Side-chain changes in a nanobody designed against Helicobacter ribosomal RNA small subunit methyltransferase D

The target was ribosomal RNA small subunit methyltransferase D from Helicobacter.

Target sequence: MPTPLFKILGGSLKGLSLHLPPKTTTRPTKAIIKQSVFNVLGTSIQNSSFIEVFGGSASMGLEALSLGAHQALFFEKDPLVFKVLQQNIQLCQARLQSLRAQSYLGDAFQLLPTHLAHLELQGLLILYLDPPFKPNLYPLCWELLEKLDLTRALEHGVLIILEHQSSEHMGTNPPSFSIIKQRKFGKTSLSYYIFKGK

Starting nanobody, numbered sequentially: EVQLVESGGGLVQAGGSLRLSCAASGFTFPPLLVTWYRQAPGKEREWVAAIDGVGDTSYADSVKGRFTISRDNSKNTVYLQMNSLKPEDTAVYYCNVLTFDSSDRLQNYWGQGTQVTVSS

All structures and binding outcomes were computed predictions, not measurements.

The first design changed Leu106 to glutamine in CDR3 of the starting nanobody, which served as the initial reference. The binding prediction for Leu106Gln was a large loss. Leu106 had formed hydrogen bonds through its backbone with target Val40 and Ser44, whereas the variant could not be placed reliably on the target. Glutamine has the same backbone groups, so its polar side chain was the likely difficulty.

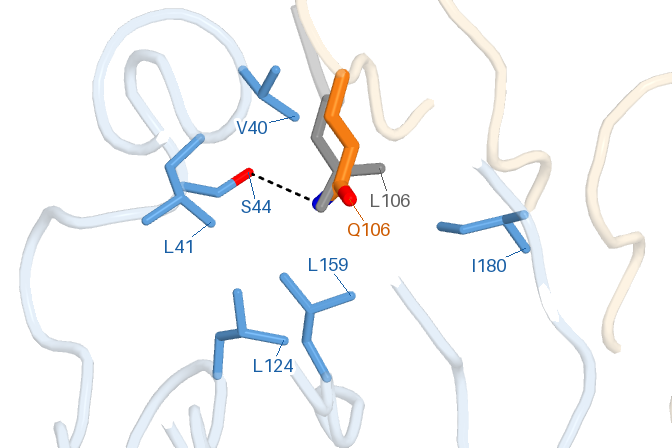
Leu106Gln near target Val40, Ser44, Leu124 and Leu159, with the old side chain in gray, the new one in orange and target residues in blue. Dashes in these pictures mark polar contacts in a single prediction; the text counts only contacts that most of the models share.

Arg105Asp, also in CDR3, seemed inconsequential for predicted binding. Arg105 had rested against target Gly42, while aspartate only grazed Gly42 and Thr43. Elsewhere, some contacts were lost and binder Asn108 gained a hydrogen bond. Tolerance of a charge reversal suggested that the arginine contributed little, and the reference was unchanged.

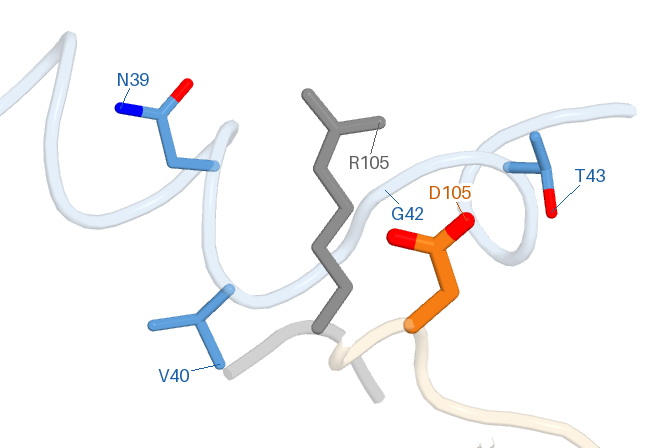
Arg105Asp beside target Gly42 and Thr43.

With Leu106Phe, predicted binding went up. Phenylalanine kept the backbone hydrogen bonds to target Val40 and Ser44 and added contacts with Leu124, Leu159 and Ile194. The larger ring probably filled a hydrophobic pocket that leucine had left partly empty. This design became the reference.

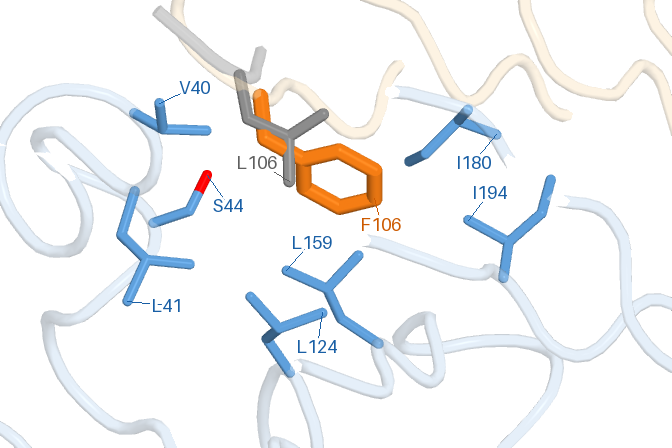
Leu106Phe among target Val40, Ser44, Leu124, Leu159 and Ile194.

As a variant of this reference, Asp52Thr in CDR2 was predicted to be a weaker binder. Asp52 had made a hydrogen bond to target Ser178 and a salt bridge with Lys196. The neutral threonine still lay against Lys196 but made neither bond, which suggested that the carboxylate mattered here. Asp52 was retained.

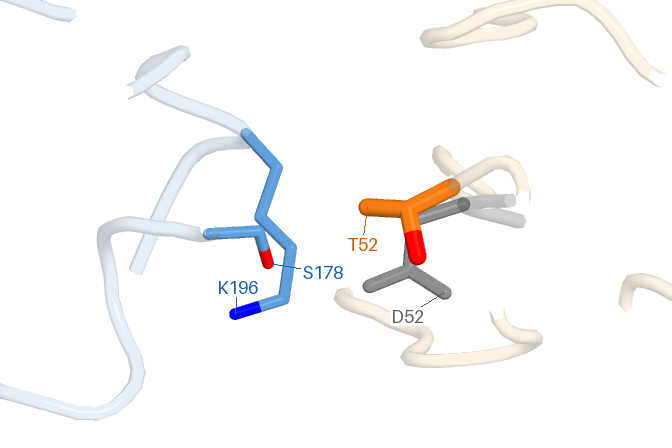
Asp52Thr beside target Ser178 and Lys196.

The modelled interface after Phe106Asn was plausibly much less stable. The ring that had contacted target Leu124, Leu159 and Ile194 gave way to a short amide, and no dependable binding arrangement emerged. As with glutamine, a polar group appeared poorly suited to these hydrocarbon surroundings, so Phe106 stayed.

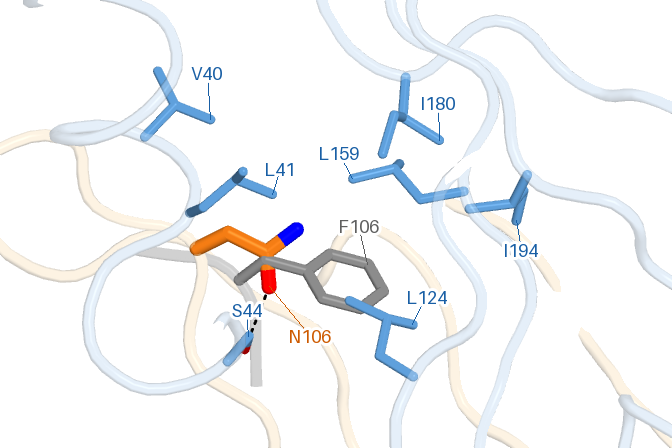
Phe106Asn near target Leu124, Leu159, Ile180 and Ile194.

The next design combined Leu33Asp in CDR1 with Arg105Trp, and the prediction was a large loss of binding. Leu33 had lain against target Ile194 and Lys196, and Arg105 against Gly42, but the variant's position on the target was too uncertain to assign contacts. A charge beside Ile194 could have been costly, although its effect could not be separated from that of the bulky tryptophan. Neither change was kept.

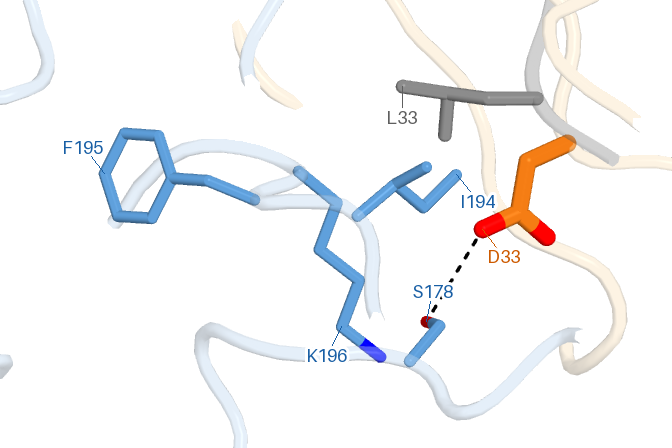
Leu33Asp near target Ile194 and Lys196.

Asp104Leu in CDR3 seemed strongly unfavorable to predicted binding. Asp104 had formed salt bridges with target Lys181 and Arg183, whereas leucine made only slight contact with Val40. Binder Phe106 also lost its backbone hydrogen bond to Val40. The acid therefore appeared to complement a positive patch and perhaps to steady the loop, and it was retained.

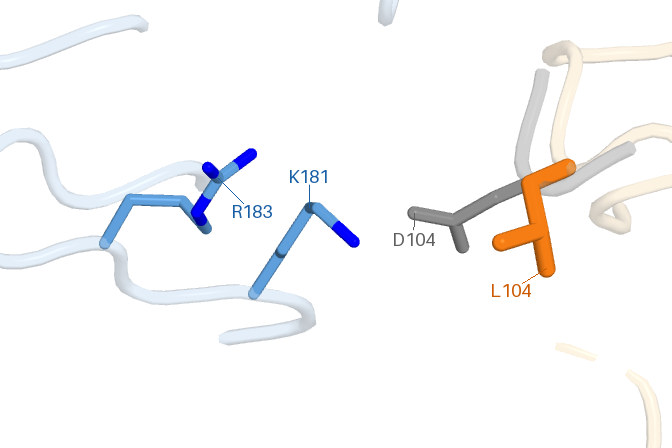
Asp104Leu beside target Lys181 and Arg183.

When Ser58Phe in CDR2 was paired with Asn96Lys at the base of CDR3, predicted binding went down sharply. Both original residues had been only marginally in contact with the target. Phe58 now lay against target Lys196 and Lys198, and Lys96 donated a hydrogen bond to the Glu155 backbone, while binder Asn108 lost its own bond to that backbone. These largely added contacts did not explain the decline, and the pair was discarded.

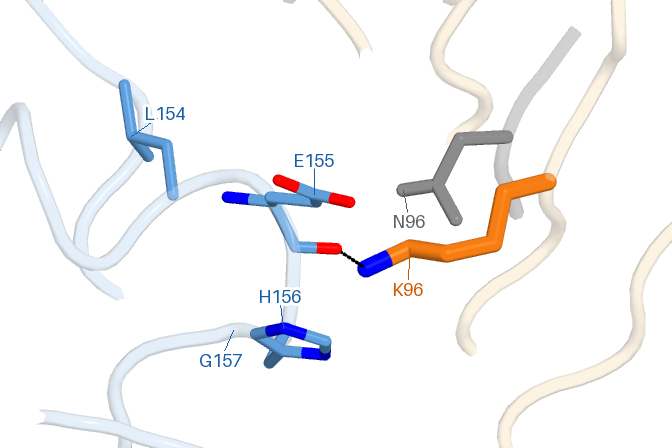
Asn96Lys near target Leu154, Glu155 and His156.

The variant carrying Asp104Trp and Asn108Thr, both in CDR3, was predicted to be a much weaker binder. Tryptophan gave up the salt bridges with target Lys181 and Arg183 and only skimmed the surface. Threonine lost the hydrogen bonds that Asn108 had made to the backbone of target Glu155 and His156. Either loss could have contributed, and the reference stood.

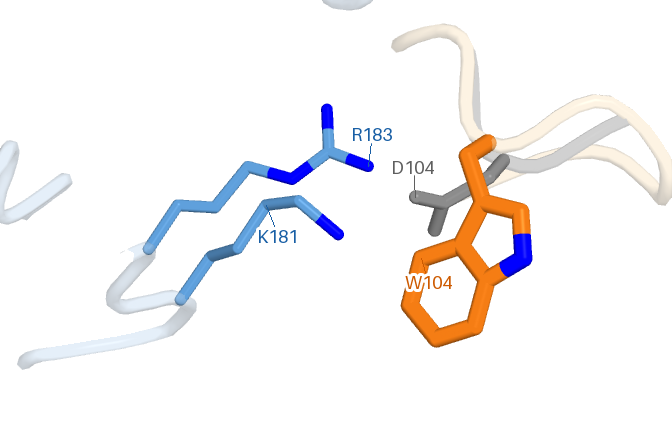
Asp104Trp beside target Lys181 and Arg183.

After Asn108Leu alone, the modelled interface was plausibly less stable. Leucine rested against target His156, but its side chain could not reproduce the hydrogen bonds to the Glu155 and His156 backbone. A polar group seemed more useful here than a nonpolar one of similar size, and the change was dropped.

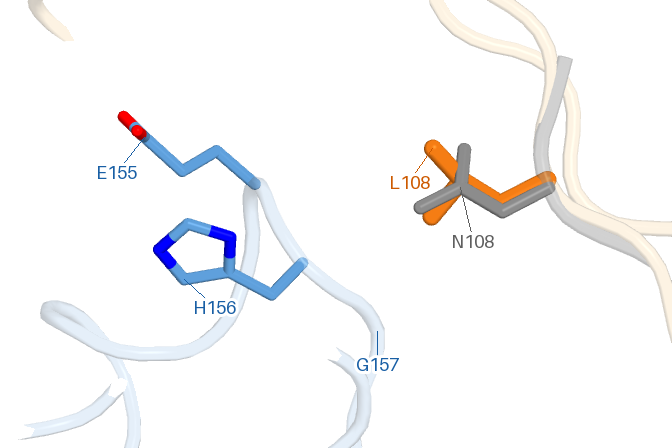
Asn108Leu beside target Glu155 and His156.

The binding prediction for Phe100Leu in CDR3 was a loss. The phenyl ring had spanned target Val40, Ile180 and Lys181, whereas leucine kept only a faint contact with Val40. Binder Phe106 also lost contact with target Ile194, and Asn108 its bond to Glu155. Hydrophobicity without the ring's reach was apparently insufficient, so Phe100 remained.

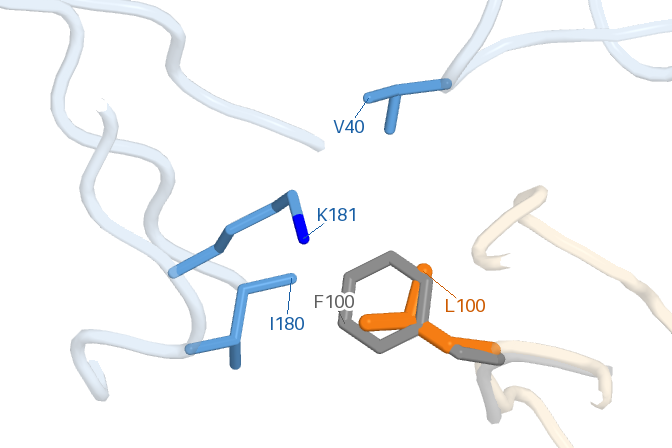
Phe100Leu near target Val40, Ile180 and Lys181.

Leu32Ile in CDR1 together with Phe106His seemed strongly unfavorable to predicted binding. Isoleucine contacted target Ile180 as leucine had. Histidine still formed hydrogen bonds with target Val40 and Ser44 but no longer engaged Leu124, Leu159 or Ile194, and binder Asn108 lost its hydrogen bonds. The smaller, more polar ring was the likelier cause, although it was not tested alone. Neither change was carried forward.

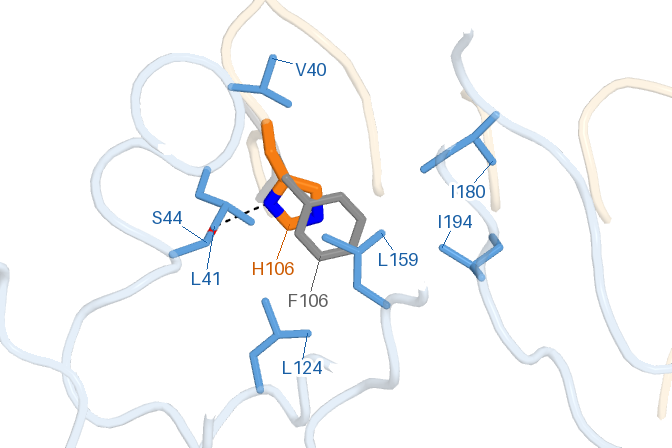
Phe106His among target Val40, Ser44, Leu124, Leu159 and Ile194.

Predicted binding rose with Leu98Phe in CDR3. In the reference, Leu98 had contacted target Gly157, and the ring extended this contact to His156 and Ile194. Glycine has no side chain and leaves room for a flat ring to approach closely. The broader coverage apparently outweighed the loss of a hydrogen bond from binder Asn108 to His156, and this design became the reference.

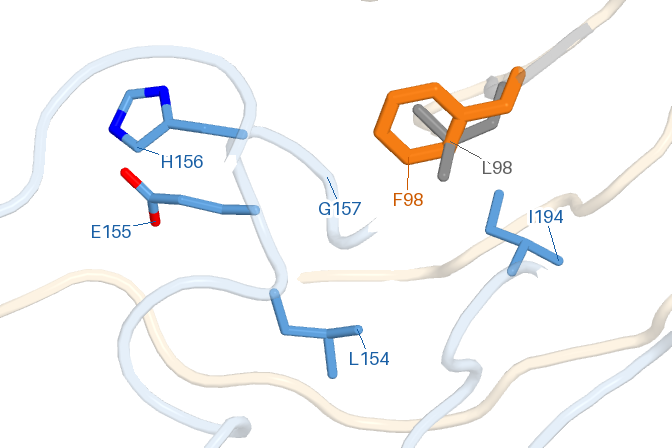
Leu98Phe near target His156, Gly157 and Ile194.

Relative to that reference, Ser58Thr was predicted to be a stronger binder. Threonine preserved the serine's hydrogen bond to the backbone of target Lys196 and also fitted against that residue, presumably helped by its extra methyl group. Binder Tyr37 gained contact with target Leu154, although binder Asp56 lost a salt bridge with Lys196. The change was adopted into the reference.

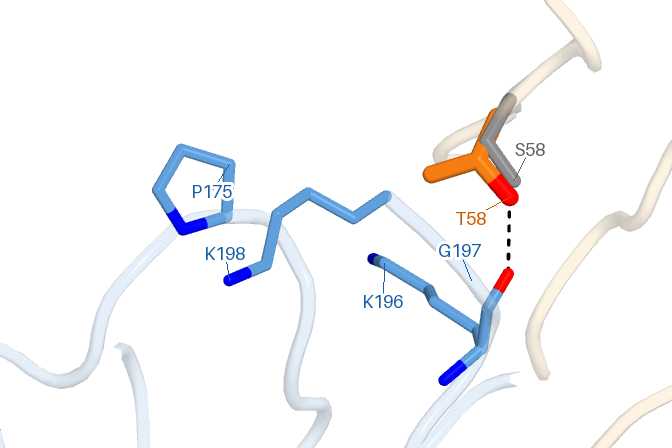
Ser58Thr near target Lys196, Gly197 and Lys198.

With Thr58Trp and Asp104Gln, the modelled interface was plausibly far less stable. Tryptophan lost the hydrogen bond to target Lys196 and only brushed that residue and Ser178. Gln104 lost the salt bridge with target Lys181 and instead bonded backbone to backbone with Thr43. The whole nanobody shifted, and its framework Tyr37 exchanged hydrogen bonds to target Leu154 and Glu155 for one to Lys196. Added bulk, lost charge or both could have displaced it, and the pair was rejected.

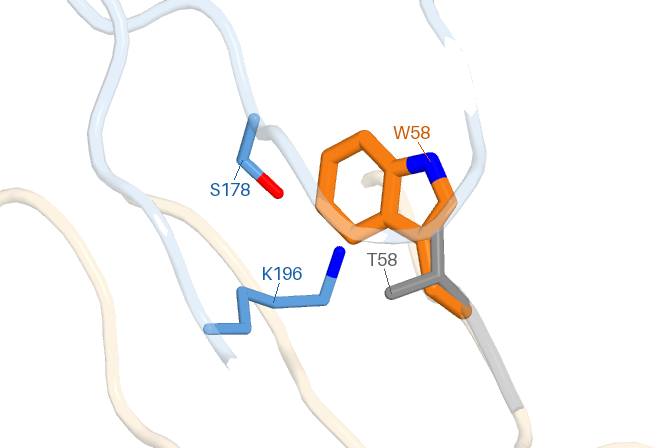
Thr58Trp near target Ser178 and Lys196, with the old binder superimposed on the new pose.

For Phe106Tyr, the binding prediction was a loss. Tyrosine kept the same backbone hydrogen bonds and the same contacts with target Leu124, Leu159, Ile180 and Ile194, so the contacts alone did not account for the result. One possibility was the cost of burying a hydroxyl group without a partner in a hydrophobic pocket. Phe106 was retained.

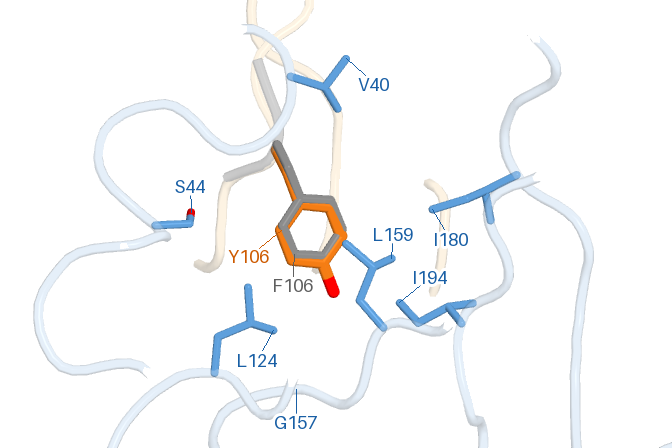
Phe106Tyr among target Leu124, Leu159, Ile180 and Ile194.

The combination of Phe98Tyr and Asp104Phe seemed unfavorable to predicted binding. Tyr98 stayed against target Gly157 and Ile194 and formed hydrogen bonds to the His156 and Gly157 backbone. Phe104 lost the salt bridge with target Lys181 and made little contact in return. The decline agreed with the earlier replacements of Asp104, but the tyrosine's own effect remained unresolved. The reference was unchanged.

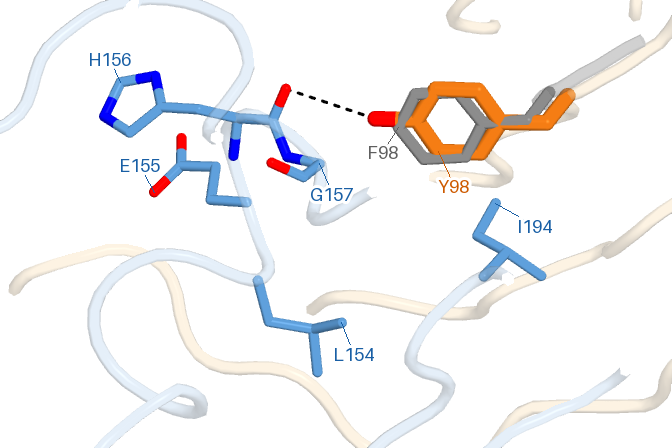
Phe98Tyr near target His156, Gly157 and Ile194.

With Leu32Ala and Asn108Gln together, predicted binding went up. Alanine still contacted target Ile180 despite its smaller size. Asn108 had by then only grazed target Glu155 and His156, whereas the longer glutamine formed a hydrogen bond to the Glu155 backbone. Binder Asp104 also regained its salt bridge with target Arg183. The extra reach may have helped, but neither change could be credited separately. Both were kept.

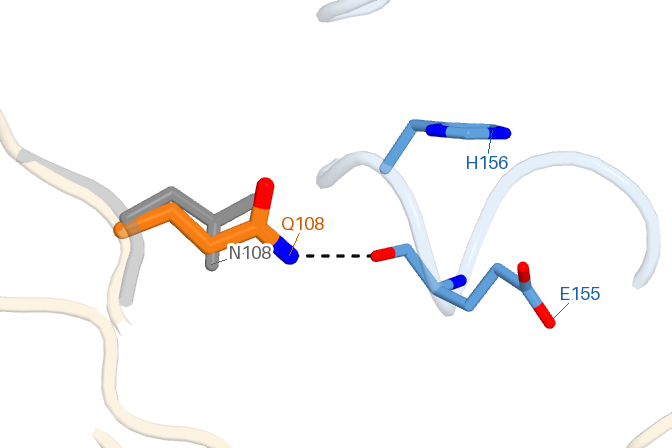
Asn108Gln beside target Glu155 and His156.

This last design was the best overall. It carried Leu32Ala, Ser58Thr, Leu98Phe, Leu106Phe and Asn108Gln, had a confidently modelled interface, and was predicted to bind far better than the starting nanobody.

Final sequence: EVQLVESGGGLVQAGGSLRLSCAASGFTFPPALVTWYRQAPGKEREWVAAIDGVGDTTYADSVKGRFTISRDNSKNTVYLQMNSLKPEDTAVYYCNVFTFDSSDRFQQYWGQGTQVTVSS

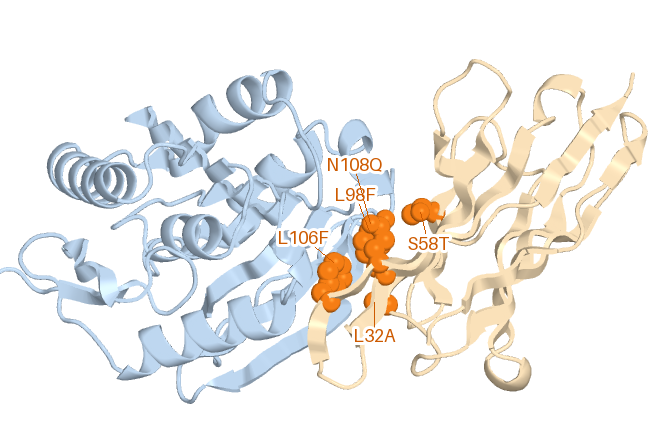
The final complex, with the target in pale blue, the binder in pale orange and side chains that differ from the start as orange spheres.

Taken together, the predictions favored a hydrophobic core of three CDR3 phenylalanines. Phe106 occupied the pocket formed by target Leu124, Leu159, Ile180 and Ile194 while its backbone bonded to Val40 and Ser44. Phe98 covered target His156, Gly157 and Ile194, and Phe100 covered Val40, Ile180 and Lys181. Leucine was less favorable at all three positions.

Around this core, the predictions favored acids facing the target's basic residues, with binder Asp52 at Lys196 and Asp104 at Lys181 and Arg183. They also favored a small hydroxyl-bearing threonine at binder position 58 and an amide at 108, both able to bond to the target backbone. Alanine sufficed at 32, and 105 tolerated a charge reversal. Binder Leu33 and the framework residues Tyr37 and Trp47 supplied further contacts but were never varied individually.

The changes to avoid, according to the predictions, were polar groups at binder position 106, even the hydroxyl of tyrosine, removal of either aspartate, and a nonpolar leucine at 108. Large aromatics at 58 and an acid at 33 also appeared in poorly performing designs, but only alongside other changes, so the evidence against them was weaker.